Engineer: How does a nanobody grip a helical surface crowded with carboxylates, with little exposed hydrocarbon between them? That is the problem posed by this coiled coil domain-containing protein from Gammaproteobacteria.

Target: MDNKDAFEKKHEAKIEEMKAEIDRLKAKAKQSEAESEIKYEEKINELEALKDDAENKLEEVKKSSKDAWSDVSKGLESATESLSTALKSASQQFKK

Starting nanobody: EVQLVESGGGVVQPGGSLRLSCAASGFTSSITSMYWYRQAAGIERELIARILLLGGTDYVDSVKGRFTISRDNSENTMYLQMNSLRAEDTGLYYCAKPGLDPATGRFKLIWGQGTLVTVSS

Predicted complex (target, then binder):
């Protein structure tokens, strides 16, 4: 497995893990629908947008050549970190 | 990049019906809240209908009972069924959804280009 393949698989796995966590938070929001605030919907909307960005960046890396993928890899790293940070924030908010 | 394209606008008589569509494109499978806004000449855009990511719907009073928002997540498309149209419904209709600004990375609404609805005799 070369460096590009390893990078792709690492971030793909991380994105899949975070997608599962978003689904868990959606289920919690749905369970509290009668008590829900607009901000639970807003937070989940934000997470979905960040997930889409990370998935798009992963596709950019996959489409890039082995000579040029490093030029786009920073965008994927940034996108997955933004999603991870937002998920941590959302998980804390949903516990309250 | 997420893009929104509205369609289905046109000229219709009072009492008539139109169905608007909003197709979202880009690499995404996400389900978010989505919105319809309308803008009459010389007036700020107003939110008229929204469908929440968990399925709830909400409308302004002026369209309740006449307009129905729906969506087909498998085709990433939102609809607005407009019945019993009136002259005051004339305007540009925009769809919107939450997204990221590709230039700044900031969370904001992503807008379509609008589709014109004209209700006249």
């Amino acid at each position: 497995m070369d460096n590009k393949d390893a990078f792709e698989k690492k971030h793909e796995a991380k994105i899949e893990e975070m997608k599962a966590e978003i689904d868990r938070l959606k289920a919690k929001a749905k369970q509290s629908e009668a008590e829900s605030e607009i901000k639970y919907e807003e937070k989940i909307n934000e997470l979905e947008a960040l997930k889409d960005d990370a998935e798009n960046k992963l596709e950019e890396v996959k489409k890039s050549s082995k000579d040029a993928w490093s030029d786009v890899s920073k965008g994927l790293e940034s996108a997955t970190e933004s999603l991870s940070t937002a998920l941590k924030s959302a998980s804390q908010q949903f516990k309250k | 990049e997420v893009q929104l394209v509205e369609s289905g606008g046109g000229v219709v008589q009072p009492g008539g019906s139109l169905r608007l569509s909003c197709a979202a494109s880009g690499f995404t499978s996400s389900i978010t809240s989505m919105y319809w806004y309308r803008q009459a000449a010389g007036i700020e855009r107003e939110l008229i209908a929204r469908i929440l990511l968990l399925g709830g719907t909400d409308y302004v009073d002026s369209v309740k009972g006449r307009f129905t928002i729906s969506r087909d997540n498998s085709e990433n498309t939102m609809y607005l069924q407009m019945n019993s149209l009136r002259a005051e419904d004339t305007g540009l209709y925009y769809c919107a959804k939450p997204g990221l600004d590709p230039a700044t990375g900031r969370f904001k609404l992503i807008w379509g280009q609008g589709t014109l609805v004209t209700v006249s005799s």

Analyst: Every structure and outcome here reflects a computed view of the interface, not a measurement. Numbering is sequential along each chain, not by antibody convention. All substitutions are in the binder, and the parent, the best design so far, stays until a variant beats it.

Engineer: In CDR1, Ser29 grazes target Lys51, Asp52 and Glu55, and Thr32 rests on Glu48. With p.Ser29Met and p.Thr32Ser, is binding tightened or loosened?

Analyst: Greatly loosened, by the look of the prediction. No reliable pose emerges, so contacts cannot say which substitution is responsible.

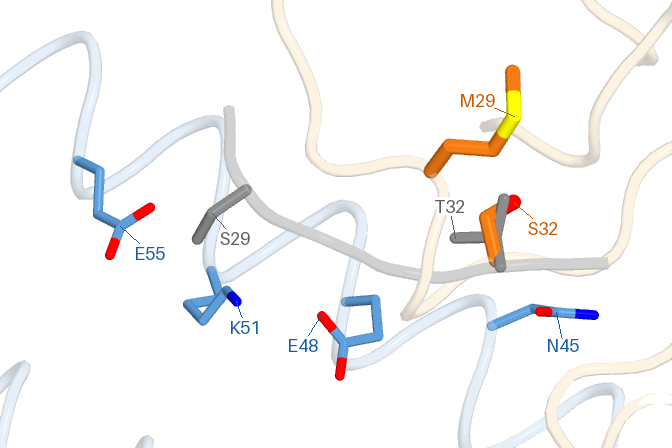
Binder p.Ser29Met and p.Thr32Ser overlaid on the parent's pose, with old side chains gray, new ones orange, and target Asn45, Glu48, Lys51 and Glu55 blue. Only one of the repeated predictions is pictured each time, with dashes for its possible hydrogen bonds; some don't hold up in repeat predictions, and the text doesn't count them.

Engineer: Ser30 meets target Glu48 and hydrogen-bonds to Asp52; Phe107 in CDR3 covers target Asn45, Glu46 and Ala49. Tell me what p.Ser30Asn with p.Phe107His does to affinity.

Analyst: It sharply lowers predicted affinity, leaving no dependable pose. Histidine may be too polar for the patch around target Ala49, though either change could be responsible.

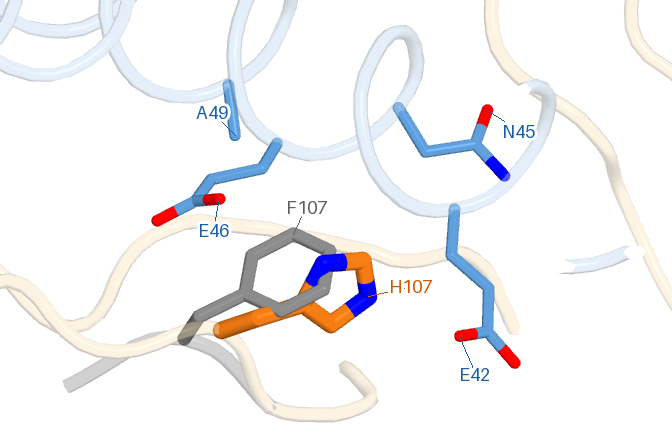
Binder p.Phe107His overlaid on the parent's pose near target Asn45, Glu46 and Ala49.

Engineer: Phe27 in CDR1 lies against target Asn56 and Glu59. Does p.Phe27Ser with p.Phe107Gly make a weaker or stronger partner?

Analyst: Weaker, the prediction suggests, with its placement uncertain. Removing both rings probably sacrifices buried surface in two loops.

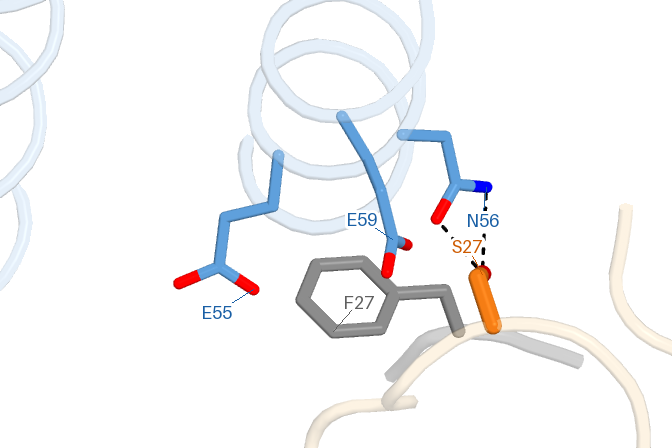
Binder p.Phe27Ser with target Glu55, Asn56 and Glu59.

Engineer: Leu53 in CDR2 contacts target Glu41, Ile44 and Asn45, with a backbone hydrogen bond to Glu41. Is p.Leu53Arg with p.Ser30Gly a downgrade?

Analyst: Yes, a predicted downgrade, without a settled pose. Despite the acidic surroundings, arginine may suit target Ile44 less well than leucine does.

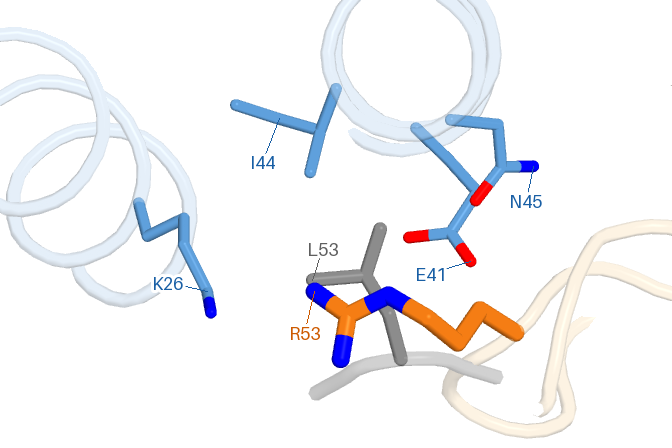
Binder p.Leu53Arg with target Lys26, Glu41, Ile44 and Asn45.

Engineer: Pro98 in CDR3 sits against target Asn45. Does p.Pro98Tyr, again with p.Ser30Gly, tighten or loosen binding?

Analyst: It loosens modelled binding, and no clear pose results. Tyrosine may be too bulky, but its effect is not separated from glycine's.

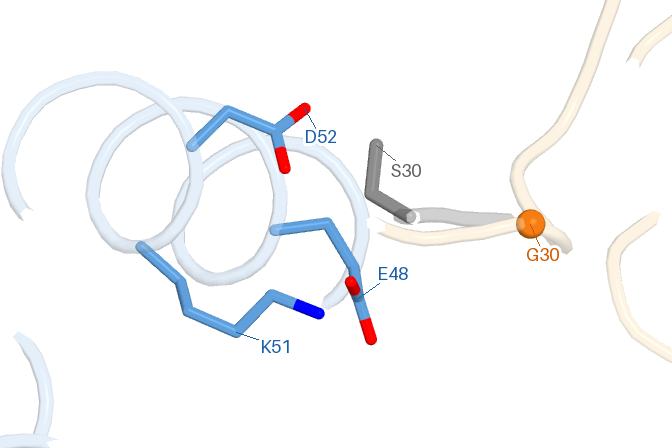
Binder p.Ser30Gly overlaid on the parent's pose near target Glu48, Lys51 and Asp52.

Engineer: In CDR2, Leu52 skims target Glu41, while Leu54 meets target Ala29, Lys30 and Glu41. What do p.Leu52Gly and p.Leu54Phe do to affinity?

Analyst: They raise predicted affinity greatly, and both enter the parent. Phe54 keeps those contacts and adds target Glu37, while Gly52 still only skims Glu41. Binder Phe107 trades target Asn45 for Leu50. The new ring plausibly covers more of the charged residues' hydrocarbon stems, and glycine may help the loop settle; neither earns the credit alone.

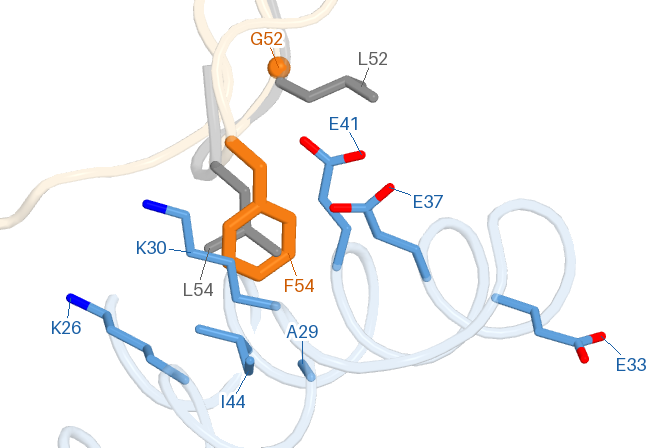
Binder p.Leu52Gly and p.Leu54Phe with target Ala29, Lys30, Glu37 and Glu41.

Engineer: Ile31 in CDR1 brushes target Lys26 and Glu48. Does p.Ile31Leu with p.Phe107Tyr make a weaker or stronger partner?

Analyst: Weaker, as modelled. Leu31 brushes only Glu48, and Tyr107 swaps target Leu50 for Asn45. Losing that nonpolar contact may outweigh Ser30's new hydrogen bonds to target Glu48 and Lys51.

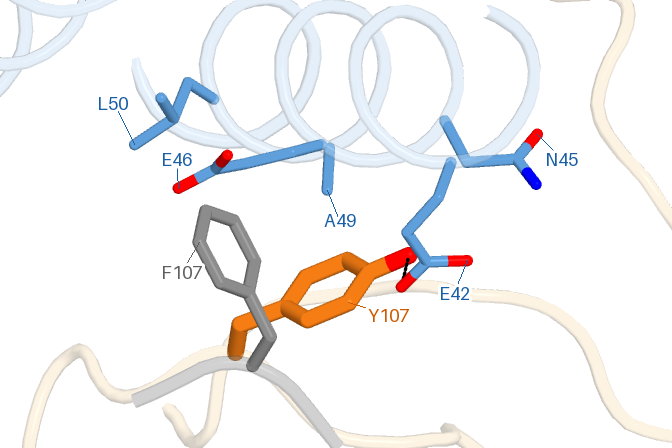
Binder p.Phe107Tyr with target Asn45, Glu46, Ala49 and Leu50.

Engineer: Leu53 now rests on target Glu41 and Ile44; Pro102 in CDR3 scarcely reaches target Lys57. Is p.Leu53His with p.Pro102His a downgrade?

Analyst: Yes, a computed downgrade. Yet His53 keeps leucine's contacts and adds target Lys26, His102 hydrogen-bonds to target Asp53 and Lys57, and CDR1 gains contacts too. These gains don't explain the result; stripping water from polar groups may cost more than they return.

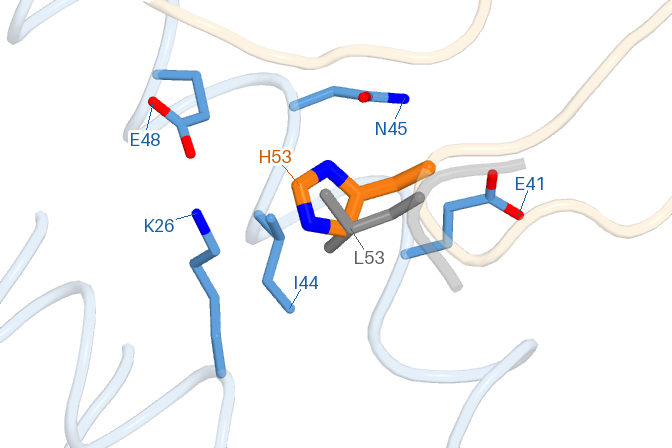
Binder p.Leu53His with target Lys26, Glu41 and Ile44.

Engineer: Ser30 still bonds to target Asp52, and Gly99 in CDR3 grazes target Ala49. With p.Ser30Gln and p.Gly99Val, is binding tightened or loosened?

Analyst: Much loosened, in the prediction, with no trustworthy pose. Either larger side chain could crowd the helix.

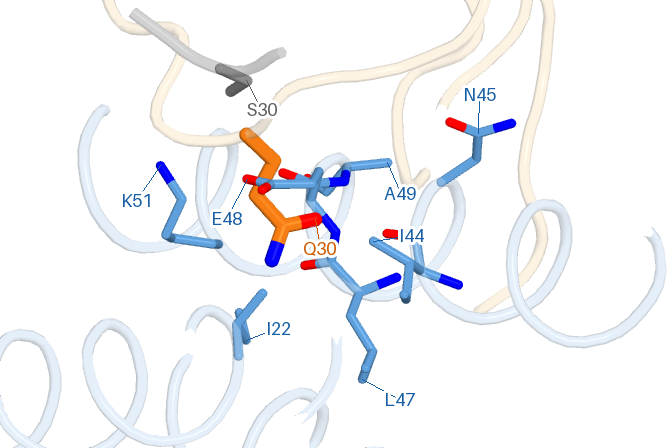
Binder p.Ser30Gln overlaid on the parent's pose near target Glu48, Ala49 and Lys51.

Engineer: Ser33 in CDR1 hydrogen-bonds to target Asn45, and Phe54 covers the patch around target Ala29. What do p.Ser33His and p.Phe54Thr do to affinity?

Analyst: Expected affinity falls steeply, and the pose is unresolved. The pair probably disrupts a close polar fit while removing broad packing.

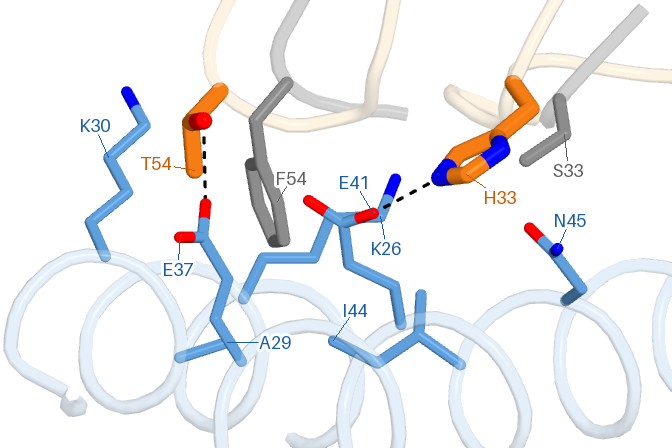
Binder p.Ser33His and p.Phe54Thr with target Ala29, Lys30, Glu41 and Asn45.

Engineer: Take Ser30, by target Asp52, and Leu53, on target Ile44. Does p.Ser30His with p.Leu53Gln make a weaker or stronger partner?

Analyst: Far weaker, the prediction indicates, with no convincing placement. Bulk at the first position or polarity at the second could be the cause.

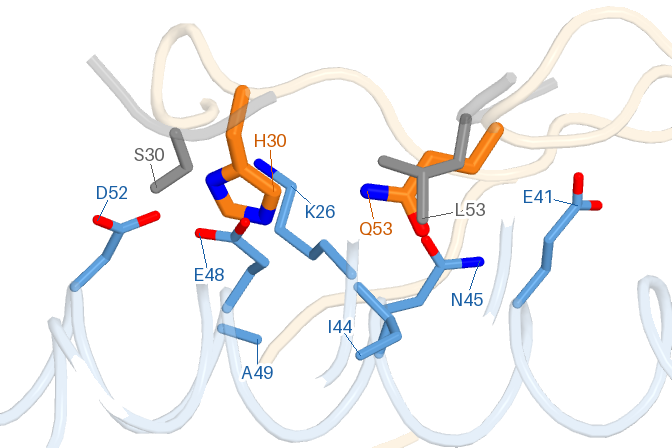
Binder p.Ser30His and p.Leu53Gln with target Glu41, Ile44, Glu48 and Asp52.

Engineer: Gly26 in CDR1 has no lasting contact; Arg50 in CDR2 forms a salt bridge with target Glu41. Is p.Gly26Glu with p.Arg50Ser a downgrade?

Analyst: Yes, a large predicted one, lacking a reliable pose. Removing the bridging cation and adding an acid both plausibly work against this negative surface.

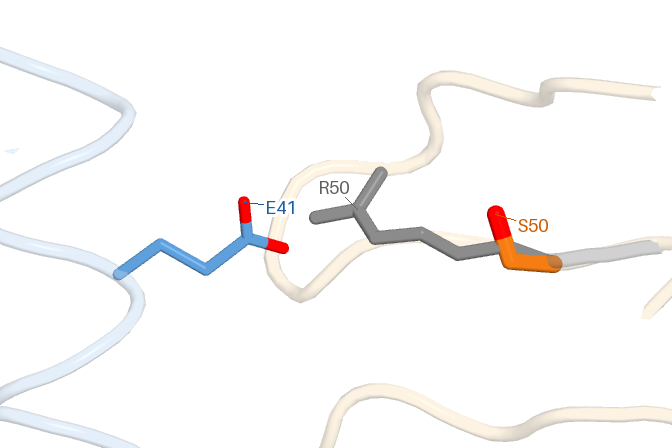
Binder p.Arg50Ser overlaid on the parent's pose near target Glu41.

Engineer: With p.Gly26Ser at that same free position, and p.Pro98Asn beside target Asn45, is binding tightened or loosened?

Analyst: Seemingly neither, as computed, so the parent stays. Ser26 makes no steady contact and Asn98 still meets Asn45, suggesting that proline's ring is dispensable.

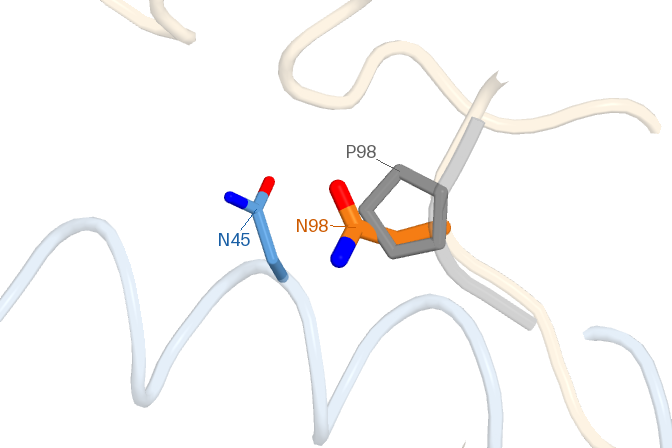
Binder p.Pro98Asn with target Asn45.

Engineer: In CDR3, Leu100 contacts target Leu50 and Asp53, and Phe107 covers target Glu46, Ala49 and Leu50. What do p.Leu100Val and p.Phe107Val do to affinity?

Analyst: They raise predicted affinity, and both join the parent. The valines keep those contacts, while binder Ser30 adds hydrogen bonds to target Glu48 and Lys51 and a backbone bond to Asp52. Compact nonpolar side chains may let the loops seat better, though the two contributions are not separable.

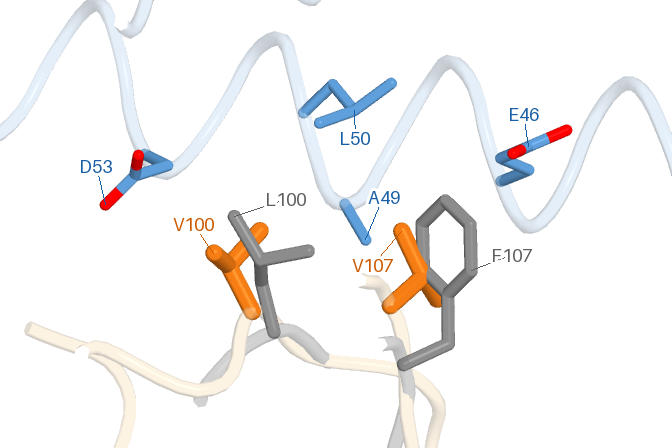
Binder p.Leu100Val and p.Phe107Val with target Glu46, Ala49, Leu50 and Asp53.

Engineer: Arg50 pairs with target Glu41, and Pro98 meets target Asn45. Does p.Arg50Lys with p.Pro98Ser make a weaker or stronger partner?

Analyst: Apparently neither, by prediction, so they are not kept. Lys50 preserves the salt bridge, Ser98 brushes target Asn45 and Ala49, and Phe54 loses a backbone bond to target Glu41. Positive charge may matter more than which residue supplies it.

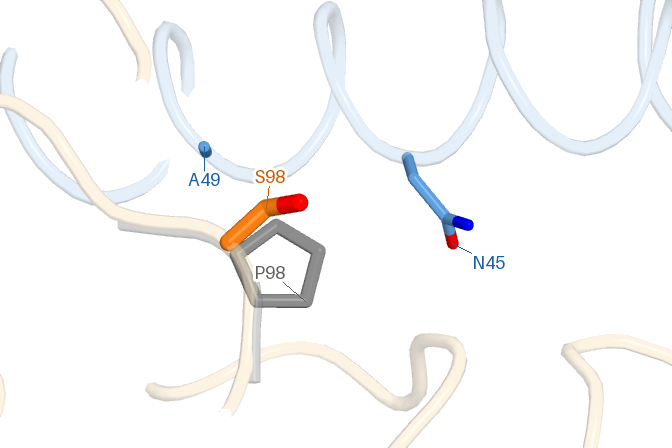
Binder p.Pro98Ser with target Asn45 and Ala49.

Engineer: Ile31 grazes target Glu48, and Val100 lies on target Leu50 and Asp53. Is p.Ile31Tyr with p.Val100Lys a downgrade?

Analyst: Yes, a severe one, as modelled. Lys100 forms a salt bridge with Asp53 but leaves Leu50, and Tyr31 only skims target Lys26 and Glu48. Thr28 also loses target Glu55, and Phe54 its backbone bond. The ion pair may not repay the lost packing.

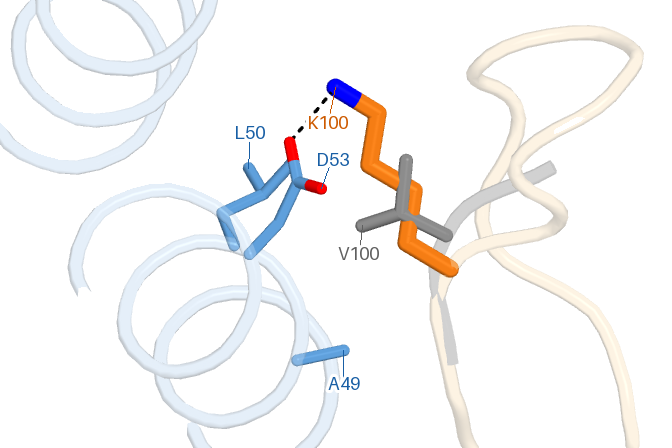
Binder p.Val100Lys with target Ala49, Leu50 and Asp53.

Engineer: Arg50 bridges to target Glu41, which Gly52 hardly reaches. With p.Arg50Leu and p.Gly52Tyr, is binding tightened or loosened?

Analyst: Loosened, going by the prediction. Binder Leu50 makes no steady contact. Tyr52 leans on Glu41 and Ser33 hydrogen-bonds to it, but these apparently cannot replace the salt bridge.

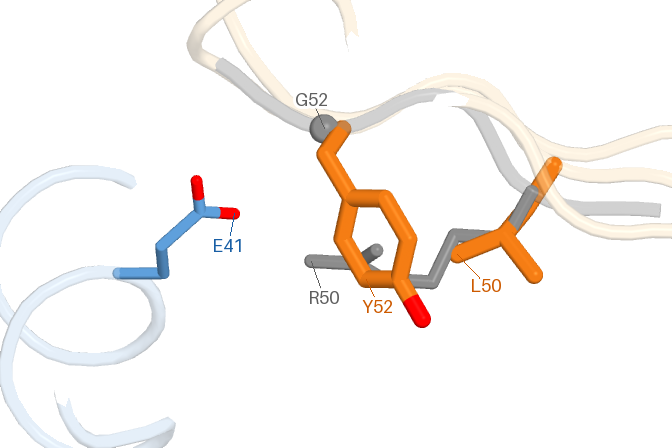
Binder p.Arg50Leu and p.Gly52Tyr with target Glu41.

Engineer: Phe27 now lies on target Glu55 and Glu59; Lys97 in CDR3 brushes target Asp52. What do p.Phe27Glu and p.Lys97His do to affinity?

Analyst: They lower computed affinity greatly, leaving no credible pose. Charge repulsion is a likely reason, since an acid arrives among acids as a cation leaves.

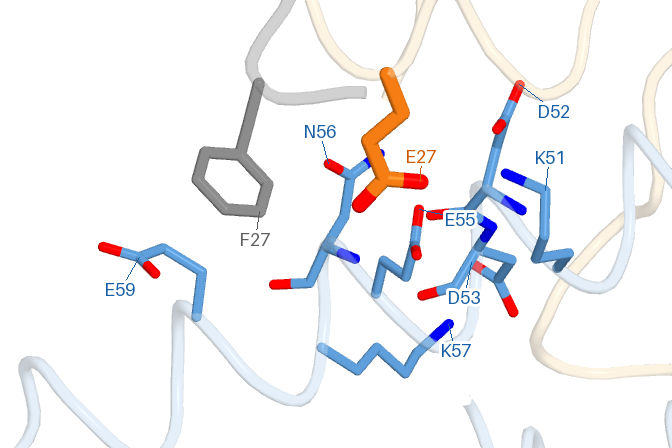
Binder p.Phe27Glu overlaid on the parent's pose near target Glu55, Asn56 and Glu59.

Engineer: Thr28 rests on target Asp52 and Glu55, and Ser30 bonds to target Glu48, Lys51 and Asp52. Does p.Thr28Lys with p.Ser30Gly make a weaker or stronger partner?

Analyst: Neither, it appears from the prediction, and the parent stays. Lys28 approaches the like-charged target Lys19, and Gly30 keeps only the backbone bond to Asp52. At target Glu41, Ser33 gains a hydrogen bond while Phe54 loses packing. Ser30's hydroxyl thus seems dispensable in this setting.

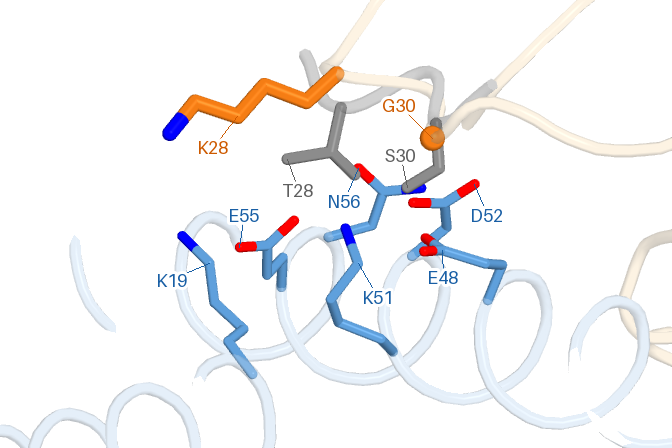
Binder p.Thr28Lys and p.Ser30Gly with target Lys19, Glu48, Lys51 and Asp52.

Engineer: Which design ranks highest overall?

Analyst: The one carrying p.Leu52Gly, p.Leu54Phe, p.Leu100Val and p.Phe107Val. It is predicted to be far better than the start, with moderate confidence in its interface.

Its sequence: EVQLVESGGGVVQPGGSLRLSCAASGFTSSITSMYWYRQAAGIERELIARIGLFGGTDYVDSVKGRFTISRDNSENTMYLQMNSLRAEDTGLYYCAKPGVDPATGRVKLIWGQGTLVTVSS

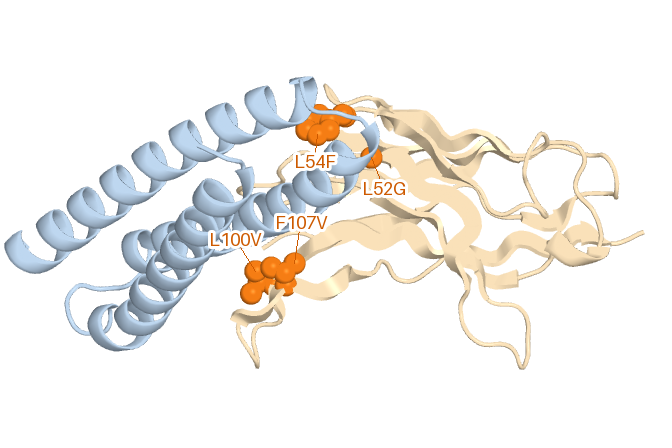
The final complex, with the target pale blue, the binder pale orange and side chains that differ from the start as orange spheres.

Engineer: What does this target want from a binder?

Analyst: The predictions favor nonpolar packing around a few well-placed polar groups. In CDR2, that means Phe54 over target Ala29, Lys30 and Glu37, accompanied by Gly52, with Leu53 on target Ile44 and arginine or lysine at binder position 50 for target Glu41. In CDR3, they favor compact valines at 100 and 107 around target Leu50. In CDR1, they favor Phe27 along target Glu55 and Glu59, a small residue at 30 by target Asp52, and Ser33 bonding to target Asn45.

They disfavor added acids, bulk at binder position 30, and polar replacements at 27, 53, 54, 100 and 107, even where new hydrogen bonds or salt bridges appear. Because the substitutions all come in pairs, each single-position preference remains an inference.